# A minibinder for GreA, one mutation at a time

The target is transcription elongation factor GreA from Clostridia, possibly a single domain of it.

Target sequence: MAKKAYELTYSGLNELHAELEERKTKIAAEIAERLKQAREFGDISENSEFEEATQAKVDNEIRIHEIETILKNATVIEEKRVSKTRVSLGGQVSLRDEETGEEETYLIVGIQEEDIFNGKLSNESPVGSTLIGKQKGQVVEVKTPSGMLKYKIMDISLPKGVHNNDN

Starting binder, the first reference: SEELKEIMKQVKEIVKEAKKEPGEEEKAVREIIALLKEAMEKYEDKDLKLVIILKIIISELEELLEEIKKKNQ

Every complex here is a computer model, and every binding outcome is a prediction drawn from those models, not a measurement.

## 1. Positions 12, 18 and 61

Q: Good or bad for binding: K to E at position 12, A to V at position 18 and L to D at position 61?

A: Bad, by prediction; the reference stays. In the reference, K12 on helix 1 rests on the target's S45 and E46 and forms a salt bridge with E46. A18, also on helix 1, sits against the target's F41, and L61 on helix 3 covers the target's I44. The mutant can't be placed reliably on the target, so it has no new contacts to read. A likely factor is charge: E12 would put a negative side chain near the negative E46, and D61 a charge beside greasy I44. The three mutations can't be separated.

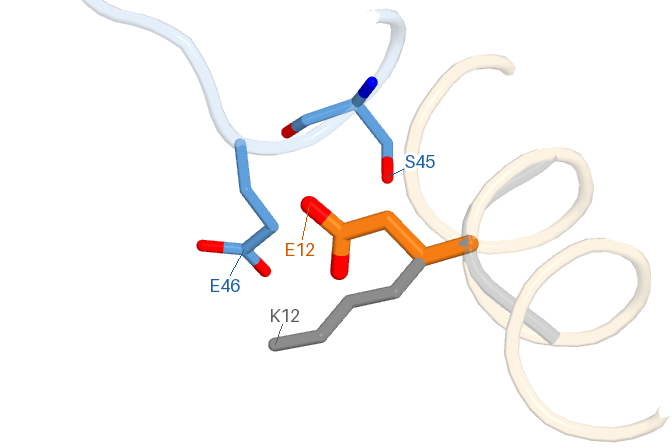
K to E at position 12, laid onto the reference's pose, near the target's S45 and E46; the old side chain is gray, the new one orange and the target's residues blue. Dashes in these pictures mark polar contacts in a single prediction; the text counts only contacts that most of the models share.

## 2. Positions 60, 61 and 67

Q: Is E to D at position 60, L to F at position 61 and E to V at position 67 a gain-of-affinity substitution?

A: No, it is predicted to reduce affinity, and the reference stays. All three residues are on helix 3. E60 touches the target's L35 and F50 and pairs with R39 in a salt bridge; E67 makes a second salt bridge with R39; L61 packs against I44. The mutant's pose is too uncertain to show what replaces these. V67 has no charge to offer R39, which probably hurts, but the shorter D60 and bulkier F61 changed at the same time.

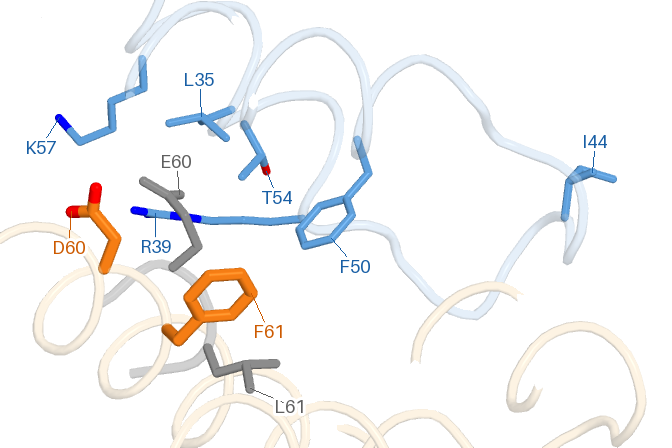
E to D at position 60 and L to F at position 61, with the target's L35, R39, I44, F50, T54 and K57.

## 3. Positions 60, 63 and 64

Q: What happens to binding if we go with E to F at position 60, E to R at position 63 and L to E at position 64?

A: The prediction is that binding gets weaker, so the reference is kept. E60 and E63 both lie against the target's R39, and E60 also bridges to it. L64 is a busier contact, touching R39, E40, F41 and I44. No trustworthy pose comes out for the mutant. One plausible reason is that R63 would set a positive charge beside the positive R39, while F60 gives up the negative charge that paired with it. How much E64 adds to the loss is unknown.

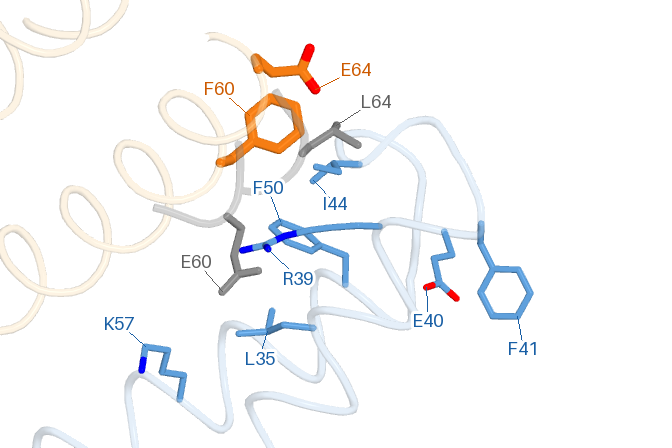
E to F at position 60 and L to E at position 64, with the target's L35, R39, E40, F41, I44, F50 and K57.

## 4. Positions 12, 25 and 64

Q: Does K to N at position 12, E to F at position 25 and L to N at position 64 make this binder stickier to the target?

A: No, less sticky, as predicted, and the reference doesn't change. K12 holds the target's E46 through a salt bridge, E25 on helix 2 lies against F41, and L64 spans R39 to I44. The mutant again has no dependable placement. N12 is uncharged and N64 is polar where a greasy side chain had been, so both probably cost something. F25 might have been expected to suit the aromatic F41, but with three mutations together its own effect stays hidden.

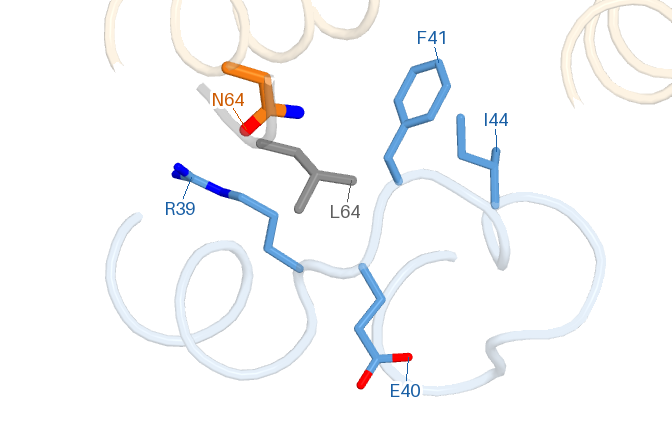
L to N at position 64, with the target's R39, E40, F41 and I44.

## 5. Positions 60 and 63

Q: If the mutant with E to Q at position 60 and E to L at position 63 were made, would it lose grip on the target?

A: No, its grip is predicted to tighten, and both mutations carry forward into a new reference. Q60 still covers the target's L35 and F50, but its link to R39 is now a hydrogen bond instead of a salt bridge. L63 keeps its contact with R39, and nearby I57 now packs on F50. Perhaps an uncharged side chain is easier to settle beside greasy L35 and F50 while still being polar enough for R39. The two mutations share the credit.

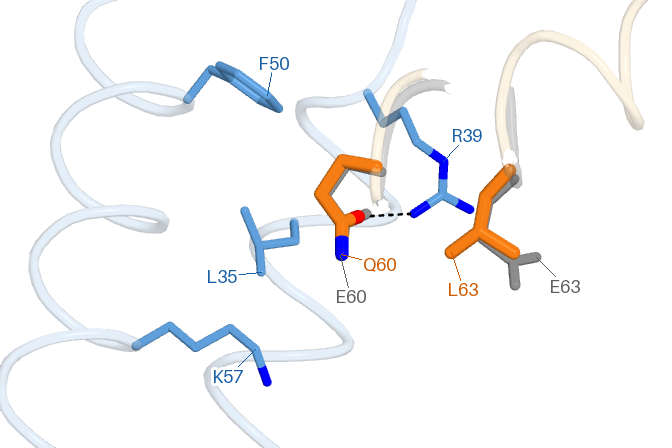
E to Q at position 60 and E to L at position 63, with the target's L35, R39, F50 and K57.

## 6. Positions 19, 52 and 70

Q: K to E at position 19, I to L at position 52 and K to A at position 70: keep or toss, binding-wise?

A: Keep; binding is predicted to improve, and all three mutations join the reference. The visible change is at position 52 on helix 3, where I52 only grazed the target's V58 and L52 now packs on both V58 and I62. K49, one turn earlier, also gains contact with V58. E19 has the same marginal touch on F41 and G42 as K19 had, and position 70 doesn't reach the target steadily before or after. Greasy contact by L52 is the likeliest contributor, though it isn't isolated here.

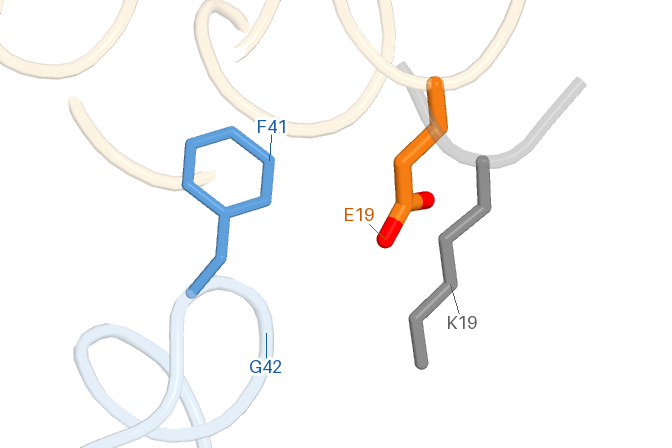
K to E at position 19, with the target's F41 and G42.

## 7. Position 52

Q: Good or bad for binding: L to D at position 52?

A: Bad, and by a large predicted margin; the reference keeps L52. That leucine sits against the target's V58 and I62, both greasy. With D52 the modelled complex loses its reliable pose. This is a single mutation, so the predicted drop belongs to it alone. The probable reason is that a charged side chain is poorly suited to a greasy patch.

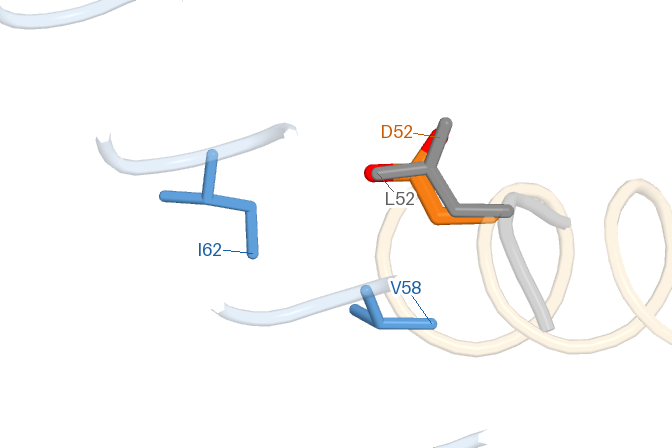
L to D at position 52, laid onto the reference's pose, near the target's V58 and I62.

## 8. Positions 8 and 12

Q: Is M to G at position 8 and K to W at position 12 a gain-of-affinity substitution?

A: No, it is predicted to reduce affinity sharply, and the reference stands. M8, near the start of helix 1, lies on the target's I44 and S45, while K12 touches E46 and holds it with a salt bridge. The mutant isn't placed with any confidence. G8 has no side chain to cover I44, and W12, though large, has no positive charge for E46. Either loss could matter, and the pair can't be split.

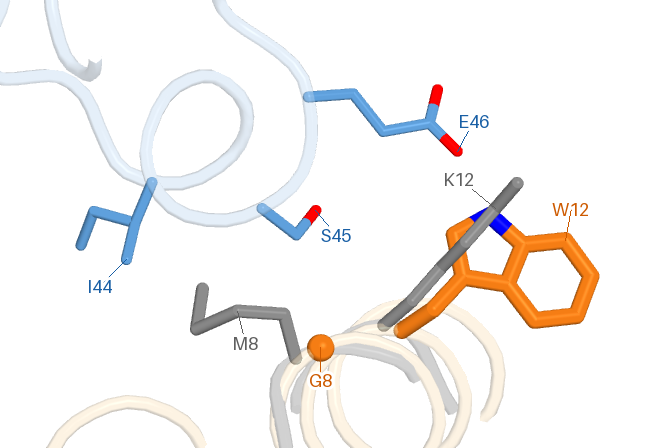
K to W at position 12 and M to G at position 8, laid onto the reference's pose, near the target's I44, S45 and E46.

## 9. Position 53

Q: What happens to binding if we go with I to Y at position 53?

A: It is predicted to improve, and Y53 becomes part of the reference. I53 on helix 3 touches only V58 of the target. Y53 keeps V58 and adds T54 and Q55, while neighboring K49 shifts its contact from V58 to I62. Because this mutation is alone, the predicted gain is its own. A larger side chain with both an aromatic ring and a polar group probably suits this mix of greasy and polar neighbors.

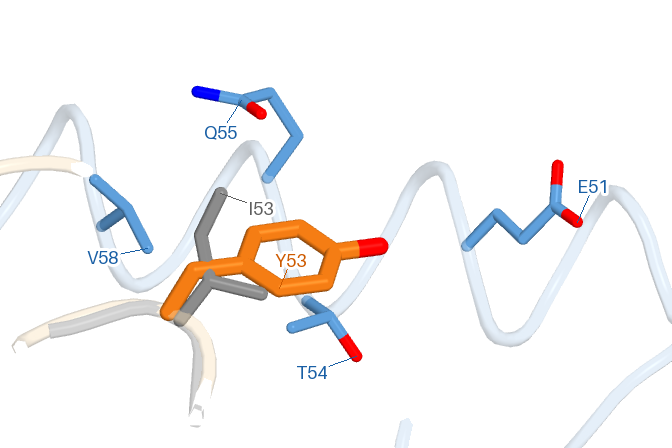
I to Y at position 53, with the target's E51, T54, Q55 and V58.

## 10. Positions 12, 15 and 64

Q: Does K to G at position 12, V to I at position 15 and L to E at position 64 make this binder stickier to the target?

A: No, much less sticky by prediction, and the reference is unchanged. G12 gives up the salt bridge with the target's E46 and just grazes S45. I15 still packs on F41, as V15 did. E64 stays on F41 and hydrogen-bonds to its backbone, but drops R39 and E40. M8 and I57 pick up contacts elsewhere, while E19 and E25 leave F41. The lost charge pair at position 12 may weigh most, though that is only an inference from a triple mutant.

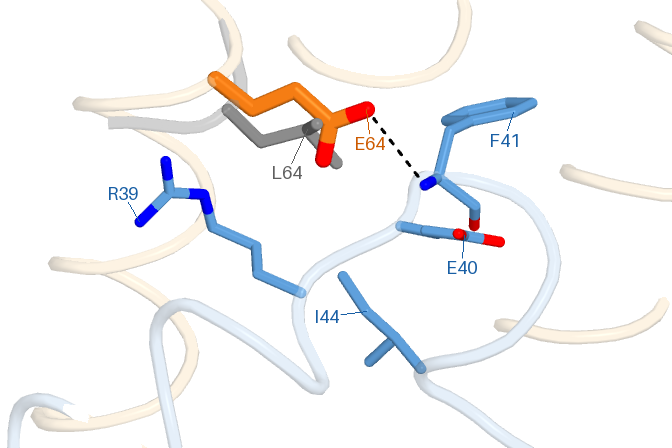
L to E at position 64, with the target's R39, E40, F41 and I44.

## 11. Positions 8, 56 and 64

Q: If the mutant with M to N at position 8, I to Q at position 56 and L to Y at position 64 were made, would it lose grip on the target?

A: Yes, its grip is predicted to loosen a great deal, so the reference is retained. I56 on helix 3 packs on the target's T54, K57 and V58, L64 covers R39, E40 and F41, and M8 makes only a marginal touch on I44 and S45. The model gives no settled pose for the mutant. Polar Q56 is probably a poorer partner for V58 than isoleucine, but N8 and Y64 came along with it.

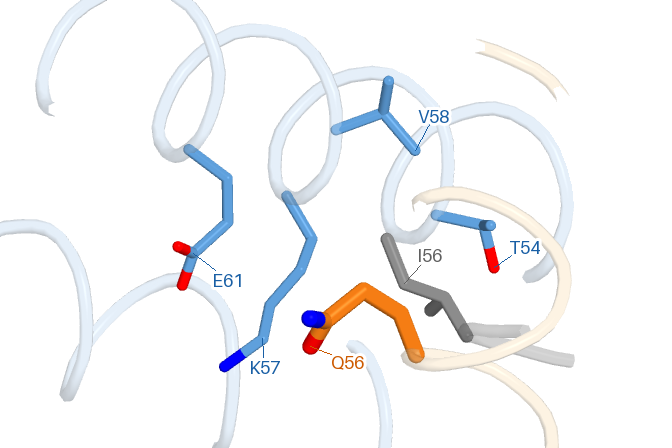
I to Q at position 56, with the target's T54, K57, V58 and E61.

## 12. Position 44

Q: E to K at position 44: keep or toss, binding-wise?

A: Either. Binding is predicted to be about the same, and the reference keeps E44. This residue is in a loop and has no steady contact with the target as E or as K. The one listed difference is that E19 no longer packs on F41. Reversing a charge this far from the target appears to matter little.

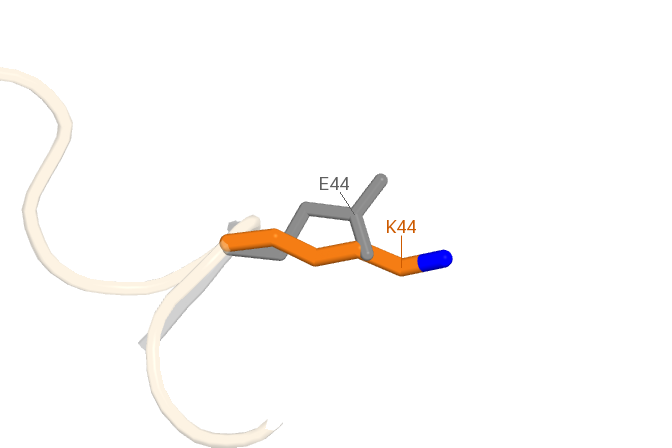
E to K at position 44, with no target residue close enough to be drawn.

## 13. Position 10

Q: Good or bad for binding: Q to R at position 10?

A: Neither good nor bad; the prediction is roughly level, and Q10 remains in the reference. Position 10 is on helix 1 but has no steady contact with the target, and R10 doesn't find one either. With nothing gained or lost at the interface, a flat result is what one would expect.

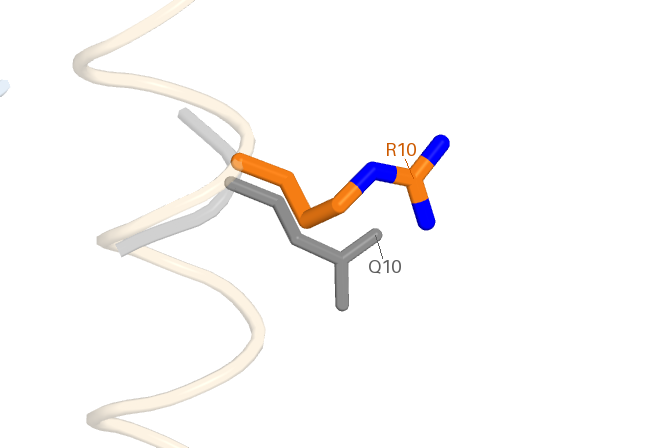
Q to R at position 10, with no target residue close enough to be drawn.

## 14. Positions 25, 60 and 61

Q: Is E to A at position 25, Q to E at position 60 and L to F at position 61 a gain-of-affinity substitution?

A: No, it is predicted to reduce affinity by a wide margin, and the reference holds. E60 swaps its hydrogen bond for salt bridges to the target's R39 and K57, and still packs on L35 and F50. A25 stays on F41 and F61 stays on I44. Elsewhere, K12 trades its salt bridge with E46 for one with E51, and L64 leaves E40. The contacts don't explain so large a drop. They do show that extra salt bridges need not mean stronger predicted binding.

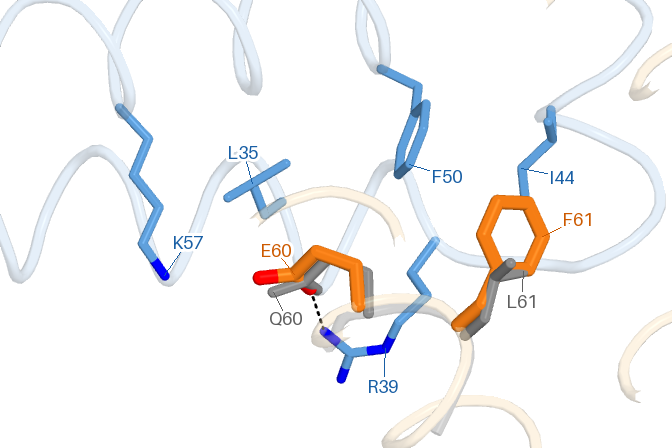
Q to E at position 60 and L to F at position 61, with the target's L35, R39, I44, F50 and K57.

## 15. Positions 28, 52 and 64

Q: What happens to binding if we go with A to V at position 28, L to M at position 52 and L to I at position 64?

A: It gets much weaker by prediction, and none of the three is adopted. V28 on helix 2 still meets the target's F41, and M52 keeps V58 and I62 but loses E61. I64 keeps R39 and gains I44, yet gives up E40 and F41. A18, E19 and E25 leave F41 as well. All three replacements are greasy, so polarity isn't the issue; thinner cover over F41 may be, though no single mutation can be blamed.

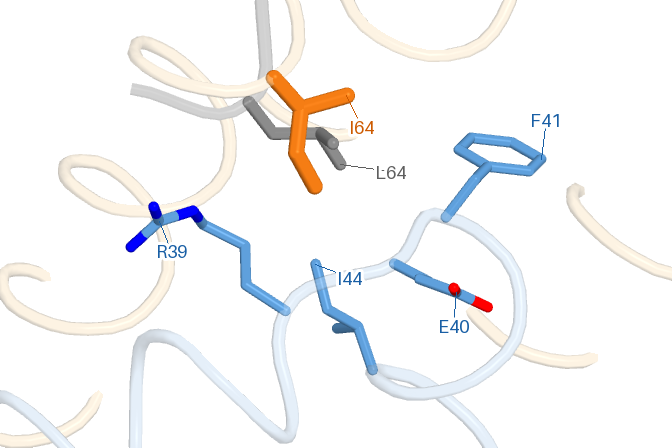
L to I at position 64, with the target's R39, E40, F41 and I44.

## 16. Positions 3, 40 and 57

Q: Does E to P at position 3, M to V at position 40 and I to V at position 57 make this binder stickier to the target?

A: Yes, stickier by prediction, and all three mutations enter the reference. Only position 57, on helix 3, is at the interface: I57 made marginal touches on the target's I44, F50 and T54, whereas the smaller V57 packs on F50. Positions 3 and 40 have no steady target contact in either version. The firmer contact with F50 may help, but the other two mutations could contribute in ways the contacts don't show.

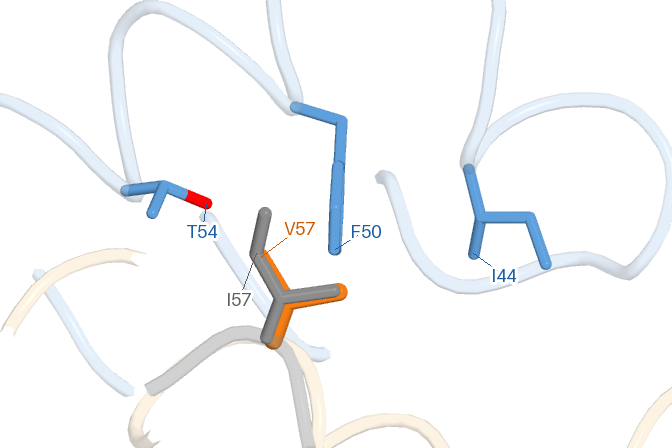
I to V at position 57, with the target's I44, F50 and T54.

## 17. Positions 8 and 25

Q: If the mutant with M to Y at position 8 and E to L at position 25 were made, would it lose grip on the target?

A: Yes, its grip is predicted to loosen severely, so the reference stays as it was. Y8 makes only light touches on the target's I44, S45 and E51, little firmer than M8's. L25 loses its steady contact with F41. E19 also leaves F41, and L64 leaves E40. Weaker cover around F41 is the likeliest reason, with the share of each mutation unresolved.

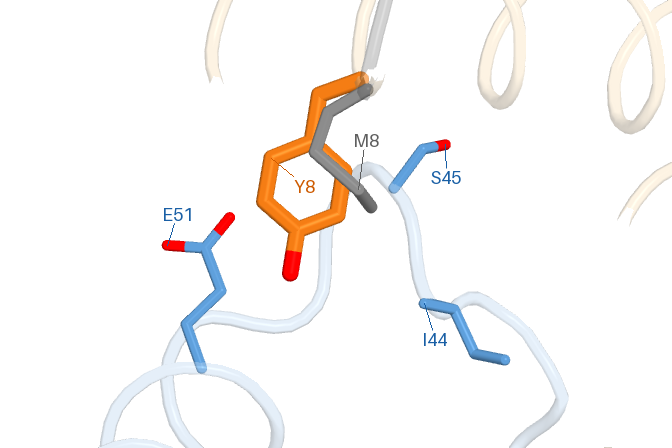
M to Y at position 8, with the target's I44, S45 and E51.

## The final reference

The best design overall is the reference set at positions 3, 40 and 57, which also carries the earlier changes at positions 19, 52, 53, 60, 63 and 70. It is predicted to bind far better than the starting binder.

Final sequence: SEPLKEIMKQVKEIVKEAEKEPGEEEKAVREIIALLKEAVEKYEDKDLKLVLYLKIVISQLELLLEEIKAKNQ

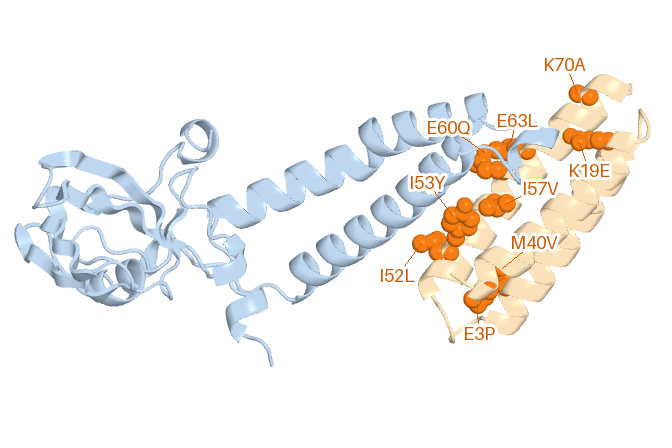
The whole final complex, with the target pale blue, the binder pale orange and the side chains that differ from the start shown as orange spheres.

## What this target wants from a binder

The predictions favor a binder whose third helix carries most of the interface. Position 52 wants a greasy side chain against the target's V58: leucine is in the best design, and aspartate alone is strongly disfavored. Position 53 favors tyrosine, the other lesson resting on a single mutation. At position 60, glutamine does best beside L35, R39 and F50; D, F and a return to E all sit in losing mutants, though always with company. Leucine at position 63 and valine at position 57 came in with winning groups.

Leucine at positions 61 and 64 and isoleucine at position 56 are best left alone, since every mutant that changes them is predicted to be worse. None of those changes was tested singly. E67, which pairs with R39, carries the same advice and the same doubt.

On helix 1, position 12 appears to want a positive charge for the target's E46: E, N, W and G all appear in losing mutants. F41 wants close cover from helices 1 and 2, with small alanines at positions 18 and 28 and glutamate at position 25, where F, A and L all came with losses.

What to avoid, then, is charge against V58 and I44, positive charge beside R39, and trust in salt bridge counts alone. Positions 10 and 44, away from the target, look free to vary, with little predicted effect on binding.